Mutational analysis of a nanobody against an aldehyde-activating protein

The starting design was a 113-residue nanobody that could not be placed reliably on its target, an aldehyde-activating protein from Desulfuromonadaceae. All structures were predicted, and the effects of mutations were deduced from those predictions rather than measured.

Target: MSETITGSCLCSSVQYTINEEIKSIVNCHCNTCKKITGGAFETIAVIEEKNLEITAGENVLTTYQISENAKKHFCGTCGTPIFNLLSKYPGRCMVQVGSFDQPSLVTPAVNIFCESMLPWVKGIAELKCFEQLPTK

Starting nanobody: EVQLVESGGGVVQPGGSLRLSCVASRISSELYNMAWYRQTPGNQRDWLATIGRRRRTNYADSVKGRFTVSRDNAKNTVYLQMNSLRPEDTALYYCRDPIRGYWGQGTLVTVSS

This is the structural model for those sequences.
């Protein structure tokens, strides 16, 4: 029985597996994470680099140097973020949970950089919720 | 810093075979996901094959059936076996660690009659 997590970009060109039981899922609210994802925060799985295996699309996996100490990797065709590397955490990588094929299999355990959390994020579960588009 | 070193390039006739090797320069540096690329003058590097730590392989359509990637974890070495070589396979061949972003310096393969 395999507990392997799989993931892919939106266009399916980049595909990967995570070959470890993921123990660390975090929401990061720092301003850099908001800009590199385009979202209100970044949800990542922190894993060992050796356990991330690119199974397709290695040639379109694209790198942007965020700073001396940080790189983001994304699909060069569709732009989906896949993982980040931080030089301060050698041997680890931060895989974007939004790129998991089944992201509901994991649950974030902590929020970090809450000093930059958008004030409305705490209330998003209380907003009016439509199951689909609100055009009914 | 980890350095990747390719070897095994040379001159062969069409239809011949070569085996390329890629090693990490530091013994303590484990090879994770590894890939082979090639480059002709004036062109971008073309991806050829990838092999994962668990030996899953993937190939570009242009080399399927002729090239085989393999690894020997005890020797910390990845190989590219090239069979049925053609003049259009003449290129500088590189190994790469796609996760960590390392490149080798390349080894030249020339296929000519």
């Amino acid at each position: 029985m395999s507990e392997t997590i799989t993931g892919s970009c939106l266009c399916s060109s980049v595909q990967y597996t995570i070959n470890e039981e993921i123990k660390s899922i975090v929401n990061c609210h720092c301003n850099t994470c908001k800009k590199i994802t385009g979202g209100a925060f970044e949800t990542i799985a922190v894993i060992e680099e050796k356990n991330l295996e690119i199974t397709a699309g290695e040639n379109v996996l694209t790198t942007y140097q965020i700073s001396e100490n940080a790189k983001k990797h994304f699909c060069g065709t569709c732009g989906t973020p896949i993982f980040n590397l931080l030089s301060k955490y050698p041997g680890r990588c931060m895989v974007q949970v939004g790129s998991f094929d089944q992201p509901s299999l994991v649950t974030p355990a902590v929020n970090i950089f809450c000093e930059s959390m958008l004030p409305w994020v705490k209330g998003i579960a209380e907003l009016k919720c439509f199951e689909q588009l609100p055009t009914k | 810093e980890v350095q990747l070193v390719e070897s095994g390039g040379g001159v062969v006739q069409p239809g011949g075979s070569l085996r390329l090797s890629c090693v990490a320069s530091r013994i303590s540096s484990e090879l994770y996901n590894m890939a082979w690329y090639r480059q002709t003058p004036g062109n971008q590097r073309d991806w050829l094959a990838t092999i994962g730590r668990r030996r899953r392989t993937n190939y570009a359509d242009s080399v399927k059936g002729r090239f085989t990637v393999s690894r020997d974890n005890a020797k910390n070495t990845v190989y590219l076996q090239m069979n049925s070589l053609r003049p259009e396979d003449t290129a500088l061949y590189y190994c790469r660690d796609p996760i960590r972003g390392y490149w080798g310096q390349g080894t030249l393969v020339t296929v000519s009659s």

Numbering is sequential along each chain, not by an antibody scheme. Each mutant was built from and compared with the baseline, the best design up to that point.

(1) Changing nanobody tyrosine 32 to lysine in the CDR1 loop and proline 98 to leucine in CDR3 weakened predicted binding. Neither design had a dependable position on the target, so contacts could not explain the difference. The starting design remained the baseline.

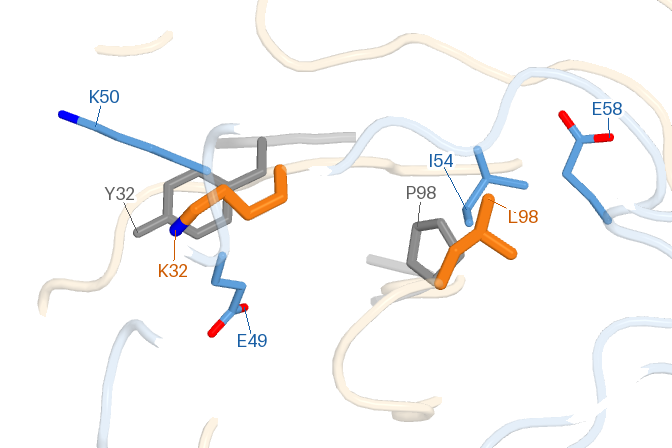
Tyrosine 32 to lysine and proline 98 to leucine, with old side chains gray, new ones orange, and target Glu49, Lys50, Ile54 and Glu58 blue. Throughout, dashed lines are the polar contacts of just the one model drawn; the text follows the consensus of the predictions, so the two can differ.

(2) With glycine 52 to valine in CDR2 and proline 98 to leucine, predicted affinity rose sharply. The nanobody now had a defined position, with its Val52 against target Glu53 and its Leu98 against target Ile54 and Glu58. Both side chains plausibly supplied useful nonpolar packing, although neither was tested alone. This mutant became the baseline.

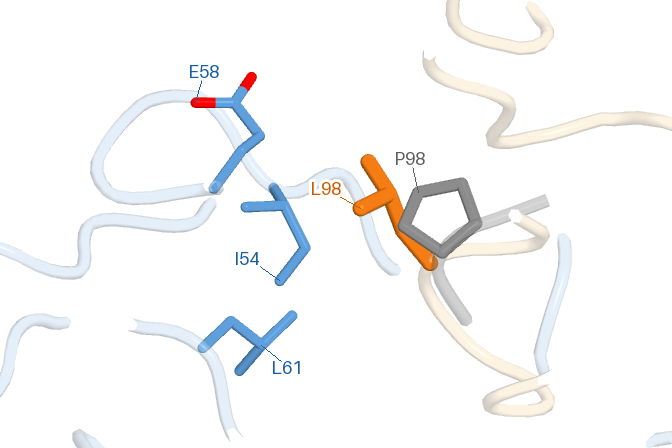
Proline 98 to leucine, with target Ile54, Glu58 and Leu61.

(3) Asparagine 33 to serine in CDR1, with arginine 100 to glutamine in CDR3, was predicted to diminish binding greatly. Asn33 had hydrogen-bonded to the backbone of target Leu52, whereas the shorter serine only grazed that strand. Gln100 kept a backbone hydrogen bond to target Lys71 but replaced a salt bridge to target Glu49 with a hydrogen bond. Nanobody Arg53 also lost its packing against target Lys50. Either mutation could have been responsible, and neither was kept.

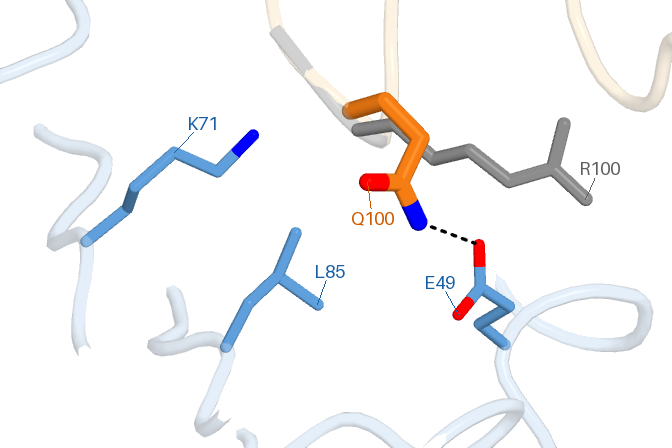
Arginine 100 to glutamine, with target Glu49, Lys71 and Leu85.

(4) The mutant combining tyrosine 32 to histidine and asparagine 33 to isoleucine was predicted to bind far more weakly and was discarded. It could not be placed reliably. In the baseline, Tyr32 lay against target Glu49 and Lys50 and hydrogen-bonded to the former. Histidine may have covered that surface less well, and an isoleucine side chain could not reproduce the hydrogen bond of Asn33.

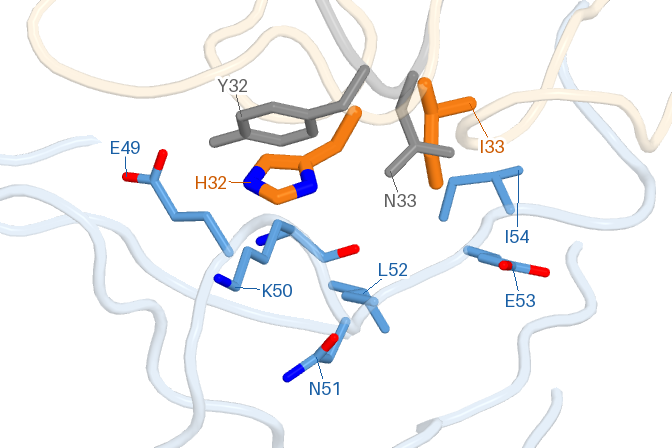
Tyrosine 32 to histidine and asparagine 33 to isoleucine, overlaid on the baseline pose beside target Glu49 through Ile54.

(5) Arginine 100 to glutamine, paired with glycine 101 to aspartate in CDR3, was expected to enhance affinity. Gln100 again hydrogen-bonded to target Glu49 and Lys71. Where glycine had merely brushed the surface, Asp101 rested against target Thr63 and hydrogen-bonded to it. Nanobody Asn33 gained a bond to the backbone of target Ile54, and nanobody Ile99 reached target Leu85, although nanobody Asp97 came near the similarly charged target Glu49. Both mutations entered the baseline. The result cast suspicion on Ser33 in mutant 3.

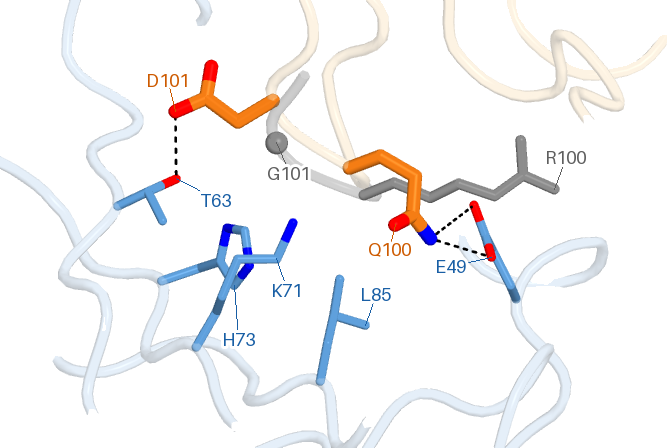
Arginine 100 to glutamine and glycine 101 to aspartate, with target Glu49, Thr63, Lys71, His73 and Leu85.

(6) After leucine 98 to asparagine and isoleucine 99 to glycine in CDR3, predicted affinity fell steeply. Leu98 had covered target Ile54 and Glu58, while Ile99 had nestled among target Glu49, Leu52, Ile54, Phe83 and Leu85. Removing both nonpolar side chains probably took away a hydrophobic anchor. No dependable pose remained, and the baseline stood.

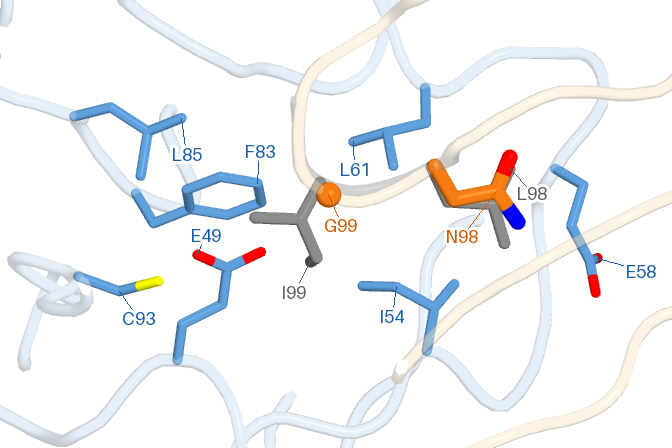
Leucine 98 to asparagine and isoleucine 99 to glycine, overlaid on the baseline pose near target Ile54, Glu58, Phe83 and Leu85.

(7) Tyrosine 32 to lysine with asparagine 33 to isoleucine made predicted binding much weaker, and the pair was dropped. The nanobody's position became uncertain. It had lost both the aromatic ring lying against target Glu49 and Lys50 and the amide bonded to the backbone of target Leu52 and Ile54, so the two effects could not be separated.

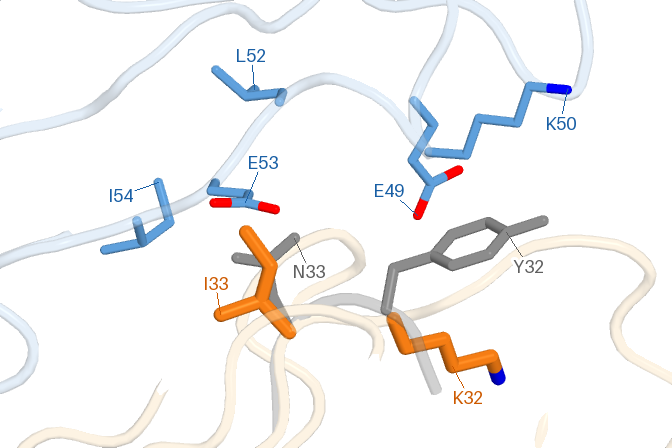
Tyrosine 32 to lysine and asparagine 33 to isoleucine, overlaid on the baseline pose near target Glu49, Lys50, Leu52 and Ile54.

(8) Asparagine 33 to alanine alone was expected to reduce affinity severely. The mutant had no reliable placement and was set aside. Alanine's methyl group cannot form hydrogen bonds, which suggested that the amide's hold on the target backbone was central to the interface. The earlier serine and isoleucine mutants fitted this reading.

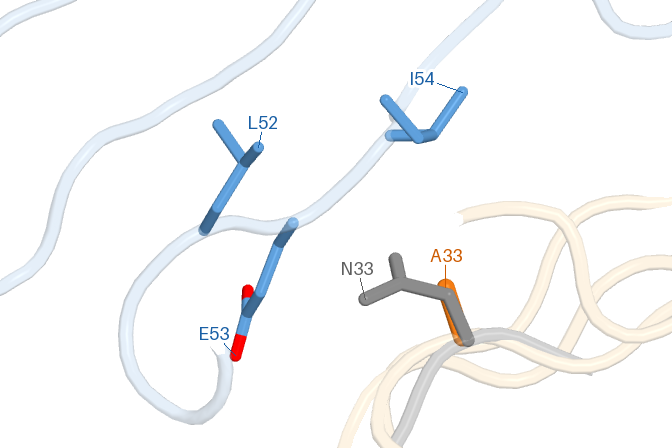
Asparagine 33 to alanine, overlaid on the baseline pose beside target Leu52, Glu53 and Ile54.

(9) Threonine 50 to asparagine and arginine 56 to histidine, both in CDR2, were predicted to diminish binding markedly. Thr50 had hydrogen-bonded to target Glu58, and Arg56 had formed a salt bridge with target Glu53. The shorter, mostly neutral histidine would be a poor salt-bridge partner, but without a trustworthy pose the cause remained open. The baseline was retained.

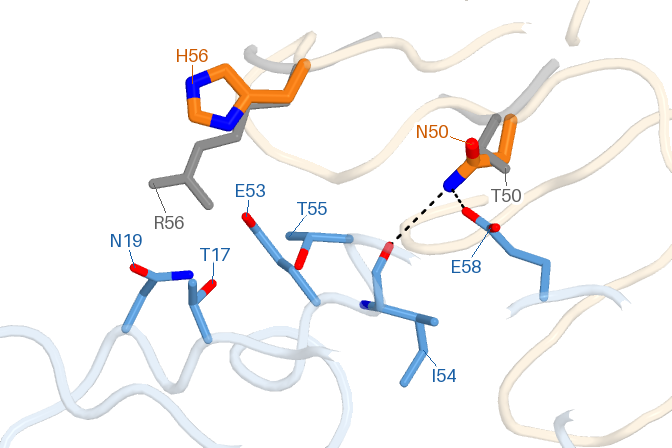
Threonine 50 to asparagine and arginine 56 to histidine, with target Asn19, Glu53, Thr55 and Glu58.

(10) With arginine 96 to asparagine in CDR3, predicted binding was far weaker. Arg96 had hydrogen-bonded to the backbone of target Glu58 and Leu61, whereas asparagine made no persistent contact, probably because it was too short to span the gap. Arginine was kept.

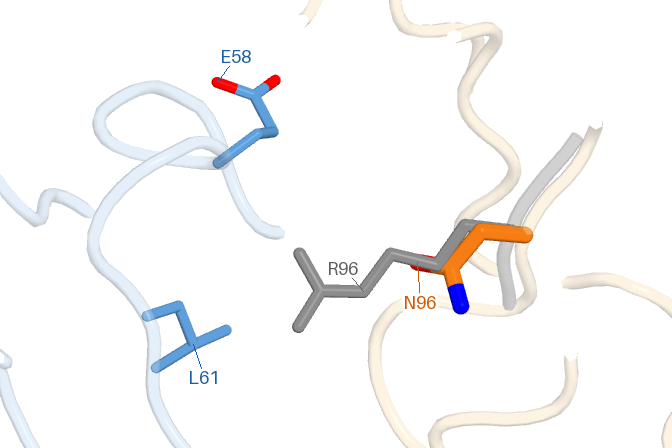
Arginine 96 to asparagine, with target Glu58 and Leu61.

(11) Valine 52 to threonine with glutamine 100 to arginine caused a large fall in predicted affinity. Thr52 added a hydrogen bond to target Glu53, but Arg100 lay against target Glu49 without glutamine's hydrogen bond. Nanobody Arg96 lost its bonds to the target backbone, and Asn33 lost its bond to target Ile54. These losses apparently outweighed new packing by nanobody Trp47 and Thr50, and neither mutation was adopted.

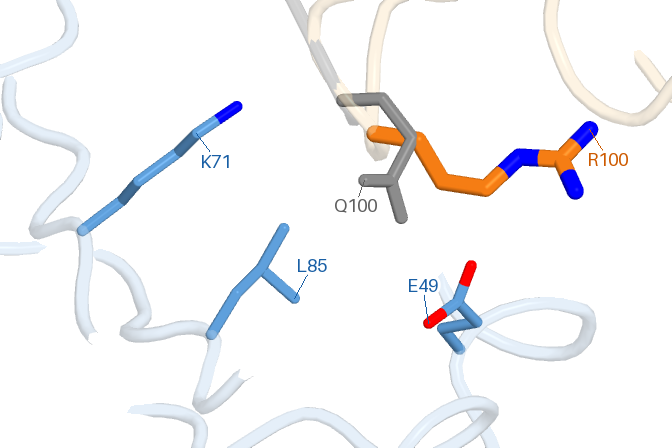
Glutamine 100 to arginine, with target Glu49, Lys71 and Leu85.

(12) The mutant carrying leucine 98 to methionine and glutamine 100 to histidine was predicted to bind much more weakly and was rejected. Met98 still touched target Ile54 and Glu58, while His100 preserved the bonds to target Glu49 and Lys71 and added packing against Leu85. The contacts did not explain the loss.

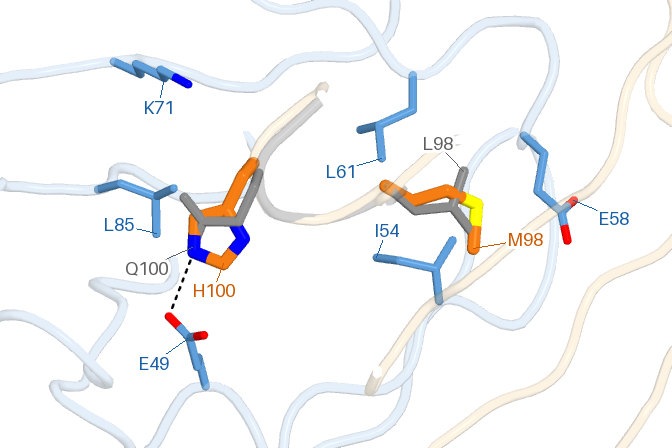
Leucine 98 to methionine and glutamine 100 to histidine, with target Glu49, Ile54, Glu58, Lys71 and Leu85.

(13) Arginine 53 to aspartate in CDR2, with aspartate 101 to glutamine, was expected to reduce affinity greatly. Arg53 had rested against target Lys50 despite their shared positive charge, and Asp101 had bonded to target Thr63. Lost packing or hydrogen bonding may have outweighed any relief of repulsion, but the mutant could not be positioned with confidence. The baseline was unchanged.

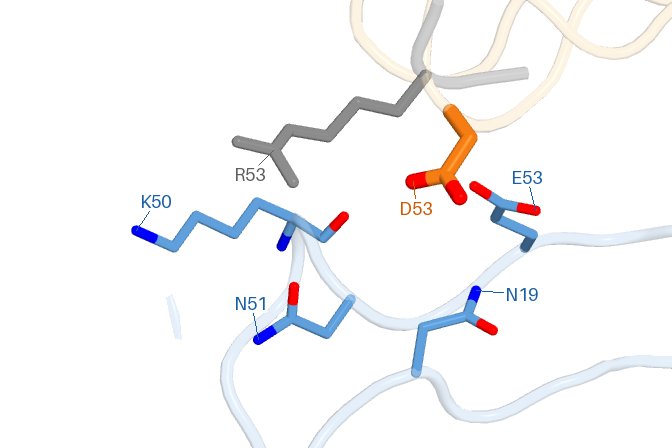
Arginine 53 to aspartate, overlaid on the baseline pose near target Asn19, Lys50, Asn51 and Glu53.

(14) Following tyrosine 32 to arginine and glutamine 100 to arginine, predicted affinity fell sharply, and both were discarded. Arg32 touched target Lys50 but lacked tyrosine's packing against Glu49. Arg100 formed a salt bridge with that glutamate, so gaining a charge pair was evidently no guarantee of improvement.

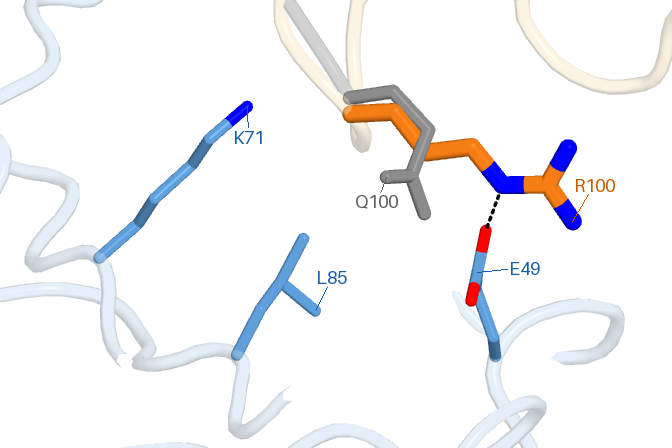
Glutamine 100 to arginine, beside target Glu49, Lys71 and Leu85.

(15) Glutamate 30 to arginine in CDR1 was predicted to boost binding. Neither residue touched the target consistently, so direct contacts offered no explanation. Longer-range attraction to the glutamate-rich site was one possibility. Arg30 joined the baseline.

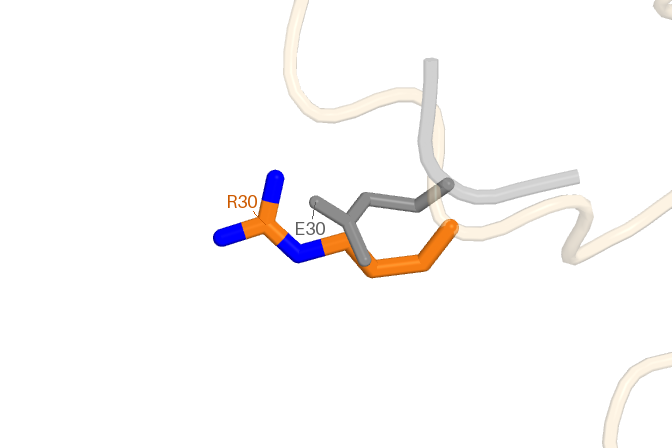
Glutamate 30 to arginine, with no target residue near enough to be drawn.

(16) Valine 52 to threonine alone left predicted binding essentially unchanged, and valine stayed. The similarly shaped threonine kept the packing against target Glu53 and added a hydrogen bond, perhaps offset by the loss of nanobody Arg54's salt bridge to the same residue. This pointed to Arg100 as the likelier liability in mutant 11.

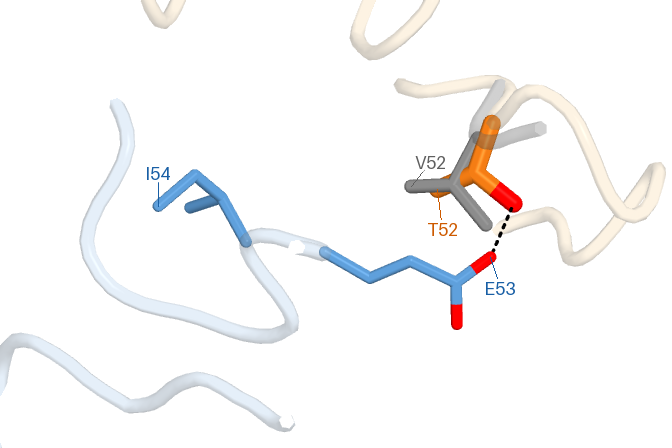
Valine 52 to threonine, with target Glu53 and Ile54.

The best design was mutant 15, which carried Arg30, Val52, Leu98, Gln100 and Asp101. Its interface was modelled with confidence, and its predicted binding was far stronger than that of the starting design.

Final nanobody: EVQLVESGGGVVQPGGSLRLSCVASRISSRLYNMAWYRQTPGNQRDWLATIVRRRRTNYADSVKGRFTVSRDNAKNTVYLQMNSLRPEDTALYYCRDLIQDYWGQGTLVTVSS

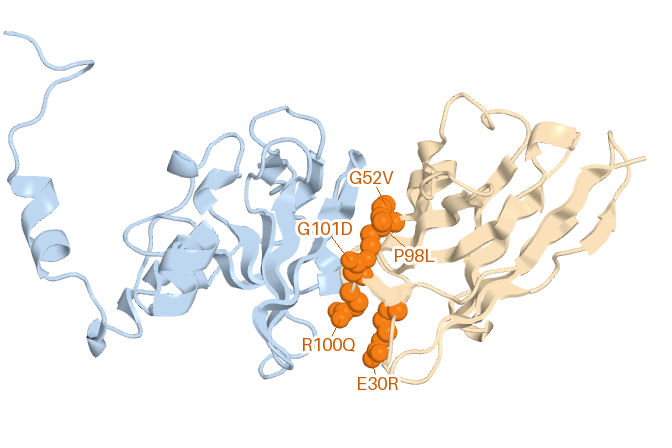
The final complex, with the target pale blue, the nanobody pale orange and side chains that differ from the start as orange spheres.

The predictions favored a binder that hydrogen-bonded to the target backbone through an asparagine at position 33 and a long arginine at 96, the two contacts best supported by single mutations. They also favored branched nonpolar residues at 98 and 99 against the patch around target Ile54, and valine or threonine at 52 against target Glu53. Paired mutations gave less direct support to an aromatic Tyr32, a neutral, polar Gln100 beside target Glu49, Asp101 at target Thr63, and the CDR2 residues Thr50, Arg53 and Arg56. Outside the contact surface, arginine was preferred to glutamate at 30. The changes to avoid, by these predictions, were shortening residue 33 or 96, stripping the nonpolar side chains from 98 and 99, and probably replacing Tyr32 or restoring Arg100 beside Asp101.